# A minibinder against an ATP-binding protein

The target is an ATP-binding protein, or possibly one domain of it. Its site combines a β-strand available for backbone pairing with a neighbouring helix that presents hydrophobic side chains.

Target sequence: MSVEVKIGIVDSPRELAVQVADDSEKTFDAVSAALTGKSELLTLVDDRGSRFLVPSAKIAYAEVGSAEVRRVGFGSK

Starting minibinder, 82 residues long: SKKRAEEFKEELRILLNEMLKDFLEKNNGELEIRILGGGHVFVFNLKIDGKIISAVLPKINVEKDSPEEVAQFIYDILKRRQ

This is the structural model for those sequences.
């Protein structure tokens, strides 16, 4: 189970994209807590076990729940 | 101010619902906007087909920022996801 999270970084044109190994609601709660000042650091763990640490003050925006809905493709019947 | 934050939210709601009108109608979707963090953290929940995509903007200054520019920014984020 994973959810895609995208993090925009202050003063950077790049966006961090992580497939977080957790469900969407828990992931949103963690992001929300960091961005409302309940923690100074956002820690994300991806589906390969890699850890991403982002200082909350450096987050310009976050997007949670961007898992691909369009993966229902043409595929074999 | 708290009053300005609610006015900002309403301006965003009107703008974004119009900008996303066809998309929301086609997908039977709904946009929800919430204010957290004492008035400076805005959450944009796009609810489609039982899924929620959330965009969180933690650094909105409702006294200085343009609702139109913020709405365009959110629209671009949400549109690239479809």
């Amino acid at each position: 189970m994973s959810v895609e999270v995208k993090i925009g970084i202050v003063d950077s044109p790049r966006e961090l994209a992580v497939q977080v190994a957790d469900d969407s609601e828990k992931t949103f709660d963690a992001v929300s807590a960091a961005l409302t000042g309940k923690s100074e650091l956002l820690t994300l763990v991806d589906d390969r076990g890699s850890r991403f640490l982002v200082p909350s003050a450096k987050i310009a925006y976050a997007e949670v729940g961007s898992a691909e809905v369009r993966r229902v493709g043409f595929g074999s019947k | 101010s708290k009053k300005r934050a609610e006015e900002f939210k309403e301006e965003l709601r009107i703008l974004l619902n119009e900008m996303l009108k066809d998309f929301l109608e086609k997908n039977n979707g709904e946009l929800e906007i919430r204010i957290l963090g004492g008035g400076h953290v805005f959450v944009f929940n796009l609810k489609i087909d039982g899924k929620i995509i959330s965009a969180v903007l933690p650094k909105i200054n409702v006294e200085k920022d343009s609702p139109e520019e913020v709405a365009q920014f959110i629209y671009d984020i949400l549109k690239r996801r479809q």

Every structure and binding effect described here is computed rather than measured.

At the start, the binder's third strand pairs with the target's, binder Ser54 opposite target Val64 and binder Val56 opposite target Ala62. The binder's sheet meets target Phe28, Leu35 and Thr36, while its second helix covers target Tyr61. Each round makes one or more swaps in the parent, the best design up to that point.

## The second helix and the binder's sheet

Round 1 introduces L36E/R81Y. As long as this pair is included, the binder is predicted to fall far short of the parent. Binder Leu36, in the first strand, originally rests against target Thr36, and binder Arg81, in the second helix, lies near the like-charged target Lys6. The variant cannot be placed reliably on the target, so contacts cannot show which swap is responsible.

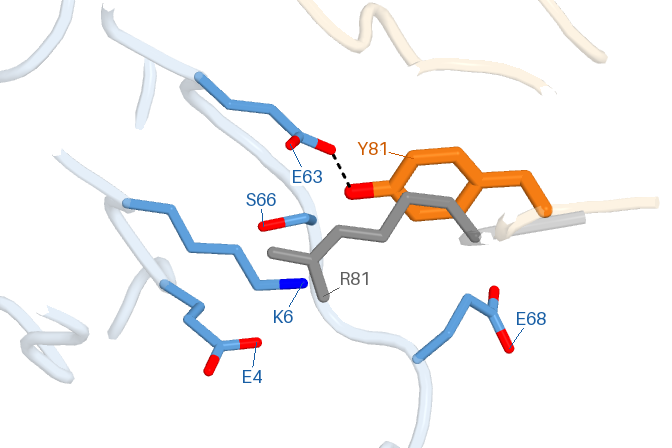
R81Y near target Lys6 and Glu63, with the old side chain in gray, the new one in orange and target residues in blue. Only one of the repeated predictions is pictured each time, with dashes for its possible hydrogen bonds; the text counts only contacts that most of the models share.

Round 2 tests R80P. With the parent as the baseline, the swap sharply lowers predicted affinity. Binder Arg80 forms salt bridges with target Glu15 and Glu63, despite lying near target Lys6, whereas the variant has no dependable binding pose. Proline removes the charge and may also distort the second helix.

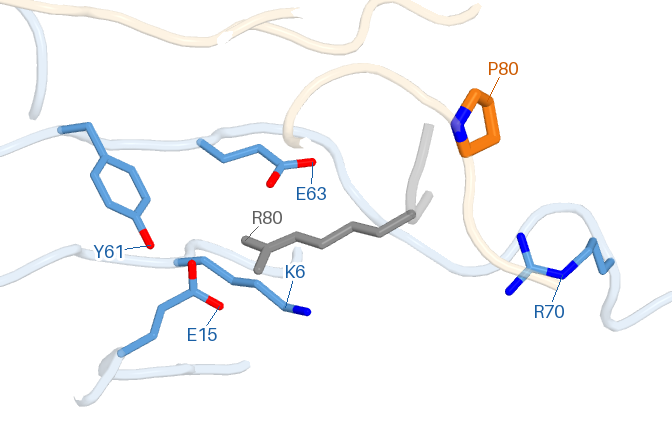
R80P laid onto the parent's pose, near target Lys6, Glu15 and Glu63.

Round 3 makes K51R/A55G, for which much weaker binding is computed. Both third-strand positions are marginal in the parent: binder Lys51 grazes target Glu68 and Val69, and binder Ala55 only just reaches target Ala62 and Glu63. No convincing complex emerges for the variant. Glycine might loosen the pairing strand, but its effect is not isolated.

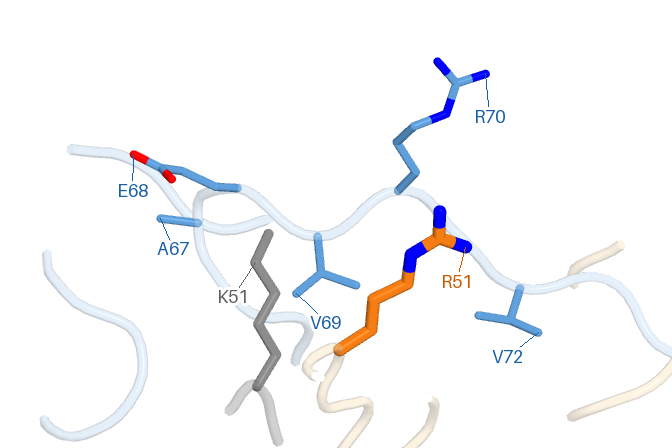
K51R beside target Glu68, Val69 and Arg70.

In round 4, R81Y is made alone, and the variant is predicted to gain affinity. Where binder Arg81 holds a positive charge near target Lys6, the tyrosine lies against target Glu63 and hydrogen-bonds to it, plausibly exchanging repulsion for attraction. Binder Lys51 also reaches target Ser66 and binder Ile52 pairs with the backbone of target Ala67, although binder Ile53 leaves target Glu63. R81Y is carried forward, and the result points to L36E as the likely liability in round 1.

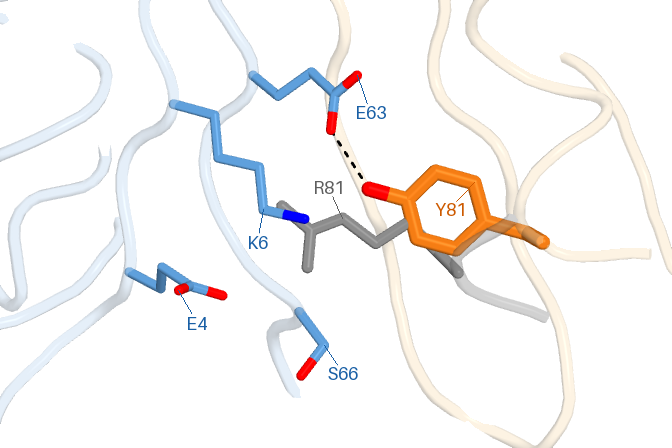
R81Y with target Lys6, Glu63 and Ser66.

Round 5 adds E6R/A55S. With these swaps included, the binder is expected to outbind the parent. Binder position 6, in the first helix, has no lasting target contact before or after. Binder Ser55, unlike the marginal alanine, presses against target Phe28 and pairs with the backbone of target Val64.

The pose shifts, moving the strand register by one residue. Binder Ser54 leaves target Phe28 and hydrogen-bonds to target Glu63, which binder Val56 now touches too, and binder Val41 reaches target Leu35. The contacts just gained by binder Lys51 and Ile52 disappear. The new register may explain the improvement, though neither swap is tested alone. Both are kept.

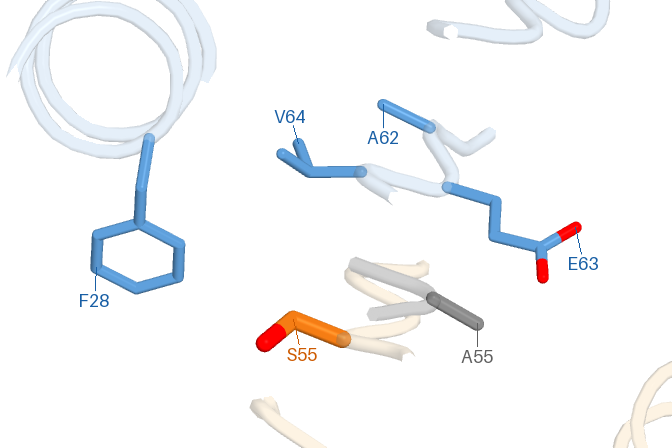
A55S with target Phe28, Ala62, Glu63 and Val64.

## The paired strand and its surroundings

Round 6 tests L57R. Relative to the parent, it greatly lowers modelled affinity. In the shifted pose, binder Leu57 sits among target Phe28, Val31, Ser32 and Leu35 and pairs with target Ala62. Arginine keeps the pairing and hydrogen-bonds to target Ser32 and the Phe28 backbone, but loses target Val31, while binder Val43 parts from target Phe28. The polar bonds apparently cannot compensate for placing a charge on a largely hydrophobic patch.

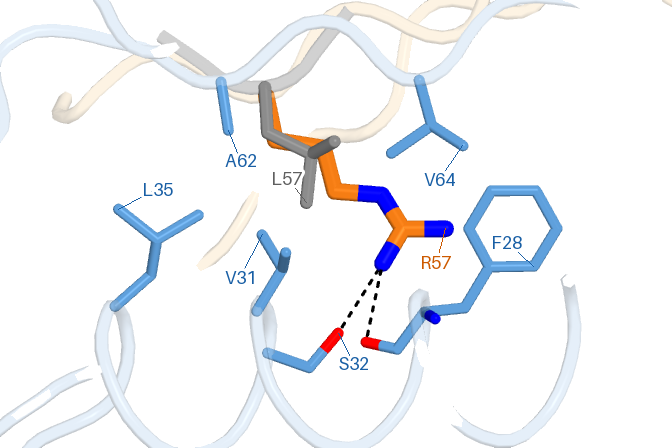
L57R among target Phe28, Val31, Ser32 and Leu35.

For I53L/K59Q, in round 7, the computed result is far weaker binding. Leucine at binder position 53 retains the backbone bond to target Ser66 but lacks isoleucine's contact with target Val69. Binder Lys59 lies along target Leu35 and Ile59 and hydrogen-bonds to the backbone of target Ser56 and Ile59. Glutamine gives up the Ser56 bond and the packing against Ile59. Either swap, or both, could account for the drop.

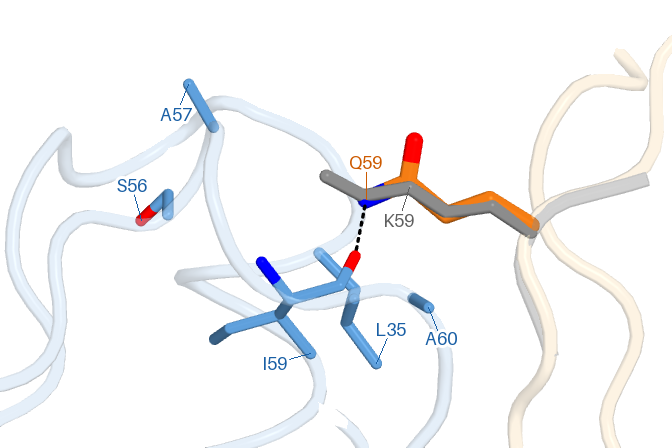
K59Q near target Leu35, Ser56 and Ile59.

The P58R variant of round 8 is predicted to gain affinity. Binder Pro58 only brushes target Ala60 and Tyr61, whereas arginine settles against that tyrosine. A long cationic side chain suits an aromatic ring, and removing proline may also relax the strand. Although binder Leu57 loses contact with target Leu35, P58R joins the parent.

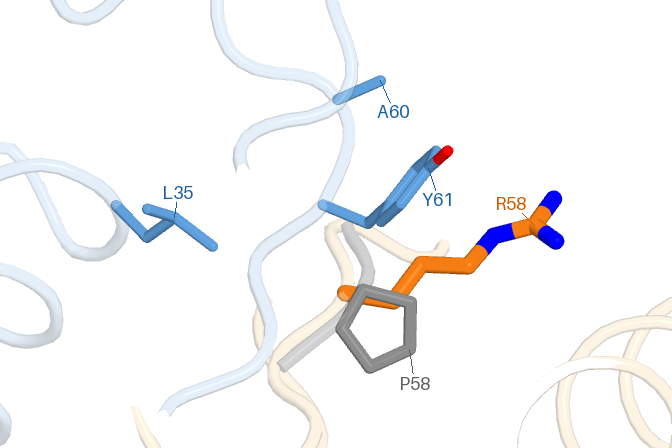
P58R beside target Ala60 and Tyr61.

Round 9 tries K59Y. As long as it is present, the binder is expected to underperform the parent. Tyrosine preserves the backbone pairing with target Ala60, but loses lysine's contact with target Leu35 and its bonds to the backbone of target Ser56 and Ile59. A rigid ring probably cannot imitate a flexible chain that delivers an amino group to backbone carbonyls.

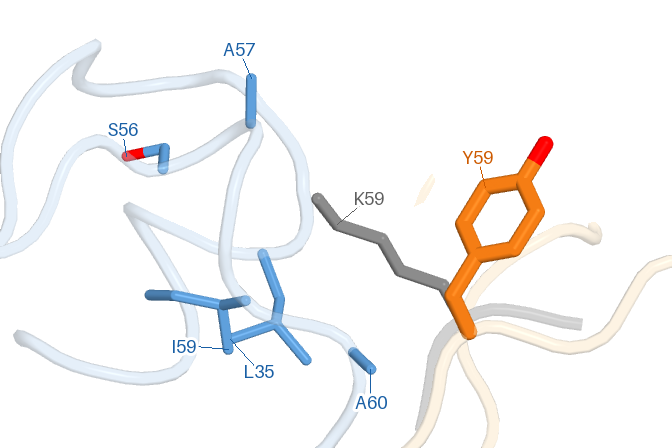
K59Y with target Leu35, Ser56, Ile59 and Ala60.

Round 10 makes F73Y, which lowers predicted affinity from the parent's baseline. Binder Phe73, in the second helix, rests on target Tyr61, and the tyrosine does likewise. The contacts do not explain the loss, though the added hydroxyl may be costly to bury.

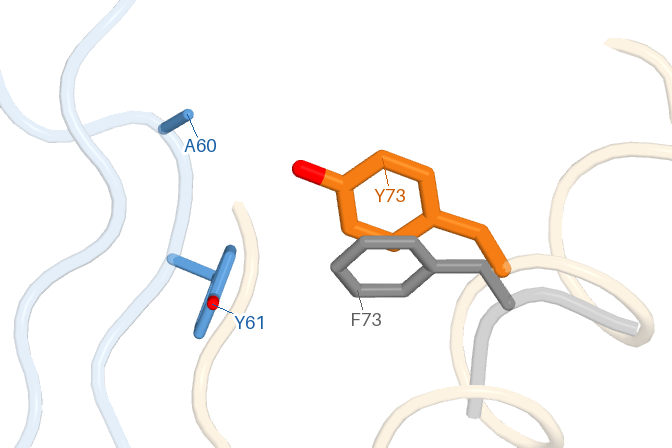
F73Y near target Ala60 and Tyr61.

In round 11, K59L yields weaker computed binding. Leucine maintains the contact with target Leu35, but loses the hydrogen bonds to target Ser56 and Ile59 and the pairing with target Ala60. Together with round 9, this suggests that hydrophobic contact alone cannot replace what lysine's charged tip supplies.

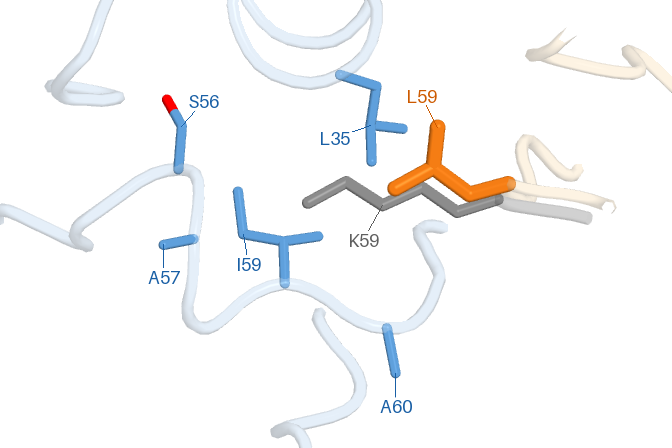
K59L with target Leu35, Ser56, Ile59 and Ala60.

The V56W variant of round 12 is predicted to lose affinity. Binder Val56 lies against target Glu63. Tryptophan adds a hydrogen bond to that glutamate and reaches target Val69, and binder Tyr81 gains packing against the glutamate too. However, binder Ser54 and Arg80 lose their polar bonds to target Glu63, and binder Ile77 leaves target Tyr61. The bulky ring seems to make its contacts at its neighbours' expense.

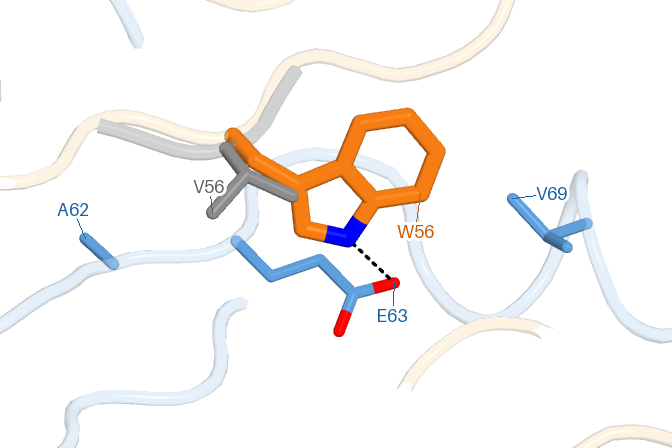
V56W beside target Ala62, Glu63 and Val69.

Round 13 introduces L57Y. With this swap in place, the binder is expected to trail the parent by a wide margin. Tyrosine keeps leucine's contacts with target Val31, Ser32 and Ala62, but trades target Phe28 for Leu35. Binder Val43 also loses target Phe28, and binder Tyr81 loses target Val69. Like arginine in round 6, a larger, more polar side chain appears to upset the fit against the target helix.

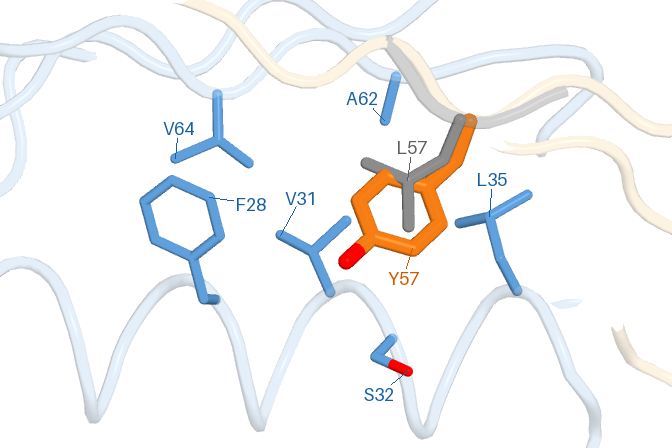
L57Y among target Phe28, Val31, Ser32 and Leu35.

## The flanks and centre of the interface

Round 14 combines F23L/I48V, which keeps predicted affinity near the parent's baseline. Binder position 23, in the first helix, has no persistent target contact with either side chain. In the second strand, binder Val48 touches target Phe74 as the isoleucine does. Binder Lys51 and Ile53 gain contact with target Glu68, and the latter forms a backbone hydrogen bond to target Ser66, without evident benefit. Neither swap is retained.

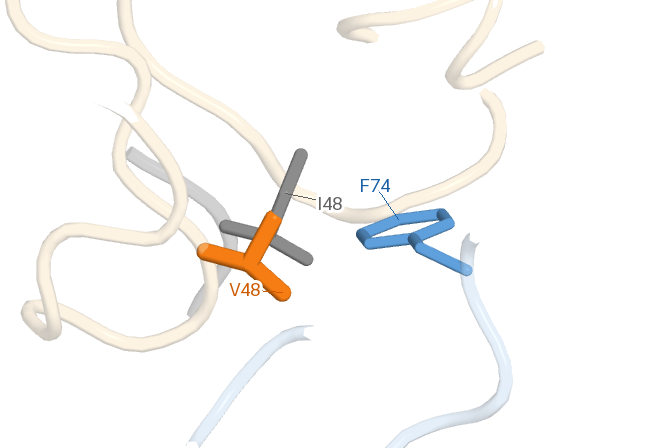
I48V next to target Phe74.

For R80N/Y81W, in round 15, computed binding is essentially unaltered. Asparagine at binder position 80 makes no stable target contact, removing both the salt bridge to target Glu63 and the like charge near target Lys6. Tryptophan at binder position 81 keeps a hydrogen bond to target Glu63 and rests on target Phe74 instead of Val69. These changes may offset one another, and they hint that proline itself contributes to the loss in round 2. The parent stays unchanged.

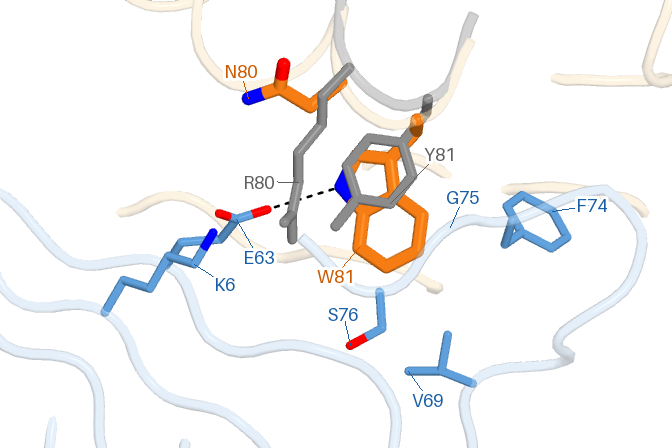
R80N/Y81W with target Lys6, Glu63, Val69 and Phe74.

The S55L variant of round 16 is predicted to lose a great deal of affinity. Binder Ser55 touches target Phe28 and pairs with target Val64, whereas leucine lies against target Tyr61 and Glu63 in a shifted pose. Binder Ser54 takes over the serine's former partners, and binder Val56 returns to target Leu35, much as in the starting register. Both leave target Glu63, and binder Val41 loses target Leu35. Leucine is probably too large for the space beside target Phe28.

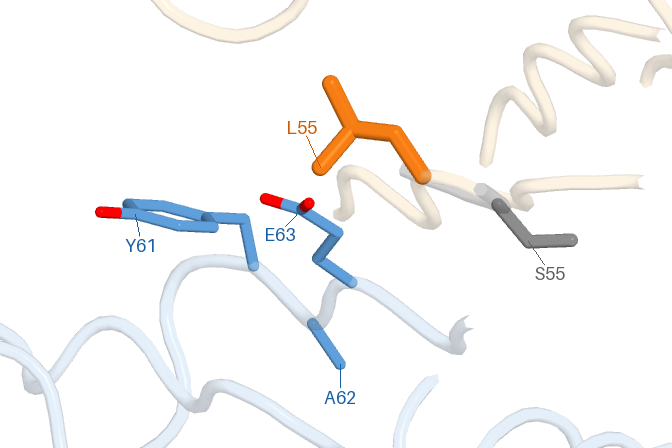
S55L near target Tyr61, Ala62 and Glu63, with the parent laid onto the new pose.

Round 17 tests L36Q. With it included, the binder is expected to track the parent closely. Binder Leu36 now only skims target Ser32 and Thr36, and glutamine forms a hydrogen bond to that serine. Such a peripheral bond may offer little over bonding to water. The contrast with round 1 could reflect glutamate's charge or the earlier pose. L36Q is not kept.

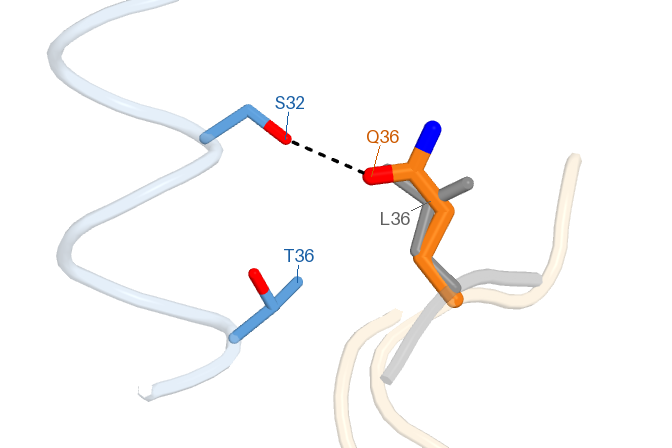
L36Q beside target Ser32 and Thr36.

## What the target asks of a binder

The best design carries E6R/A55S/P58R/R81Y. It is predicted to bind far better than the starting design, and its interface is modelled with confidence.

Final sequence: SKKRAREFKEELRILLNEMLKDFLEKNNGELEIRILGGGHVFVFNLKIDGKIISSVLRKINVEKDSPEEVAQFIYDILKRYQ

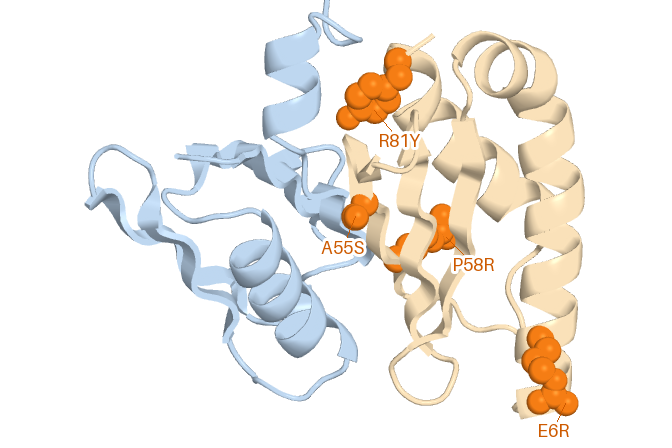
The whole final complex, with the target in pale blue, the binder in pale orange and side chains that differ from the start as orange spheres.

The predictions favor a binder whose third strand extends the target's sheet, with binder positions 55, 57 and 59 paired to target Val64, Ala62 and Ala60. Beside target Phe28, they prefer a small serine at binder position 55, although its gain comes jointly with E6R. Binder position 57 is best served by leucine, which fits against target Phe28, Val31 and Ser32. At binder position 59 they prefer lysine, whose stem touches target Leu35 while its tip bonds to the target backbone.

On the strand's other face, the models favor covering target Tyr61 with binder Arg58, Phe73 and Ile77. Around target Glu63, they favor a compact valine at binder position 56 and an aromatic hydrogen-bond donor at binder position 81, in place of a positive charge near target Lys6. Binder positions 23, 36, 48 and 80 look more tolerant, accepting leucine, glutamine, valine and asparagine respectively in the combinations tried.

The predictions argue against bulk at binder positions 55 and 56, large polar or charged side chains at 57, replacement of the lysine at 59, a hydroxyl on the ring at 73, proline at 58 or 80, and probably glutamate at 36. Added contacts do not by themselves improve predicted binding, particularly when they displace those of neighbouring residues.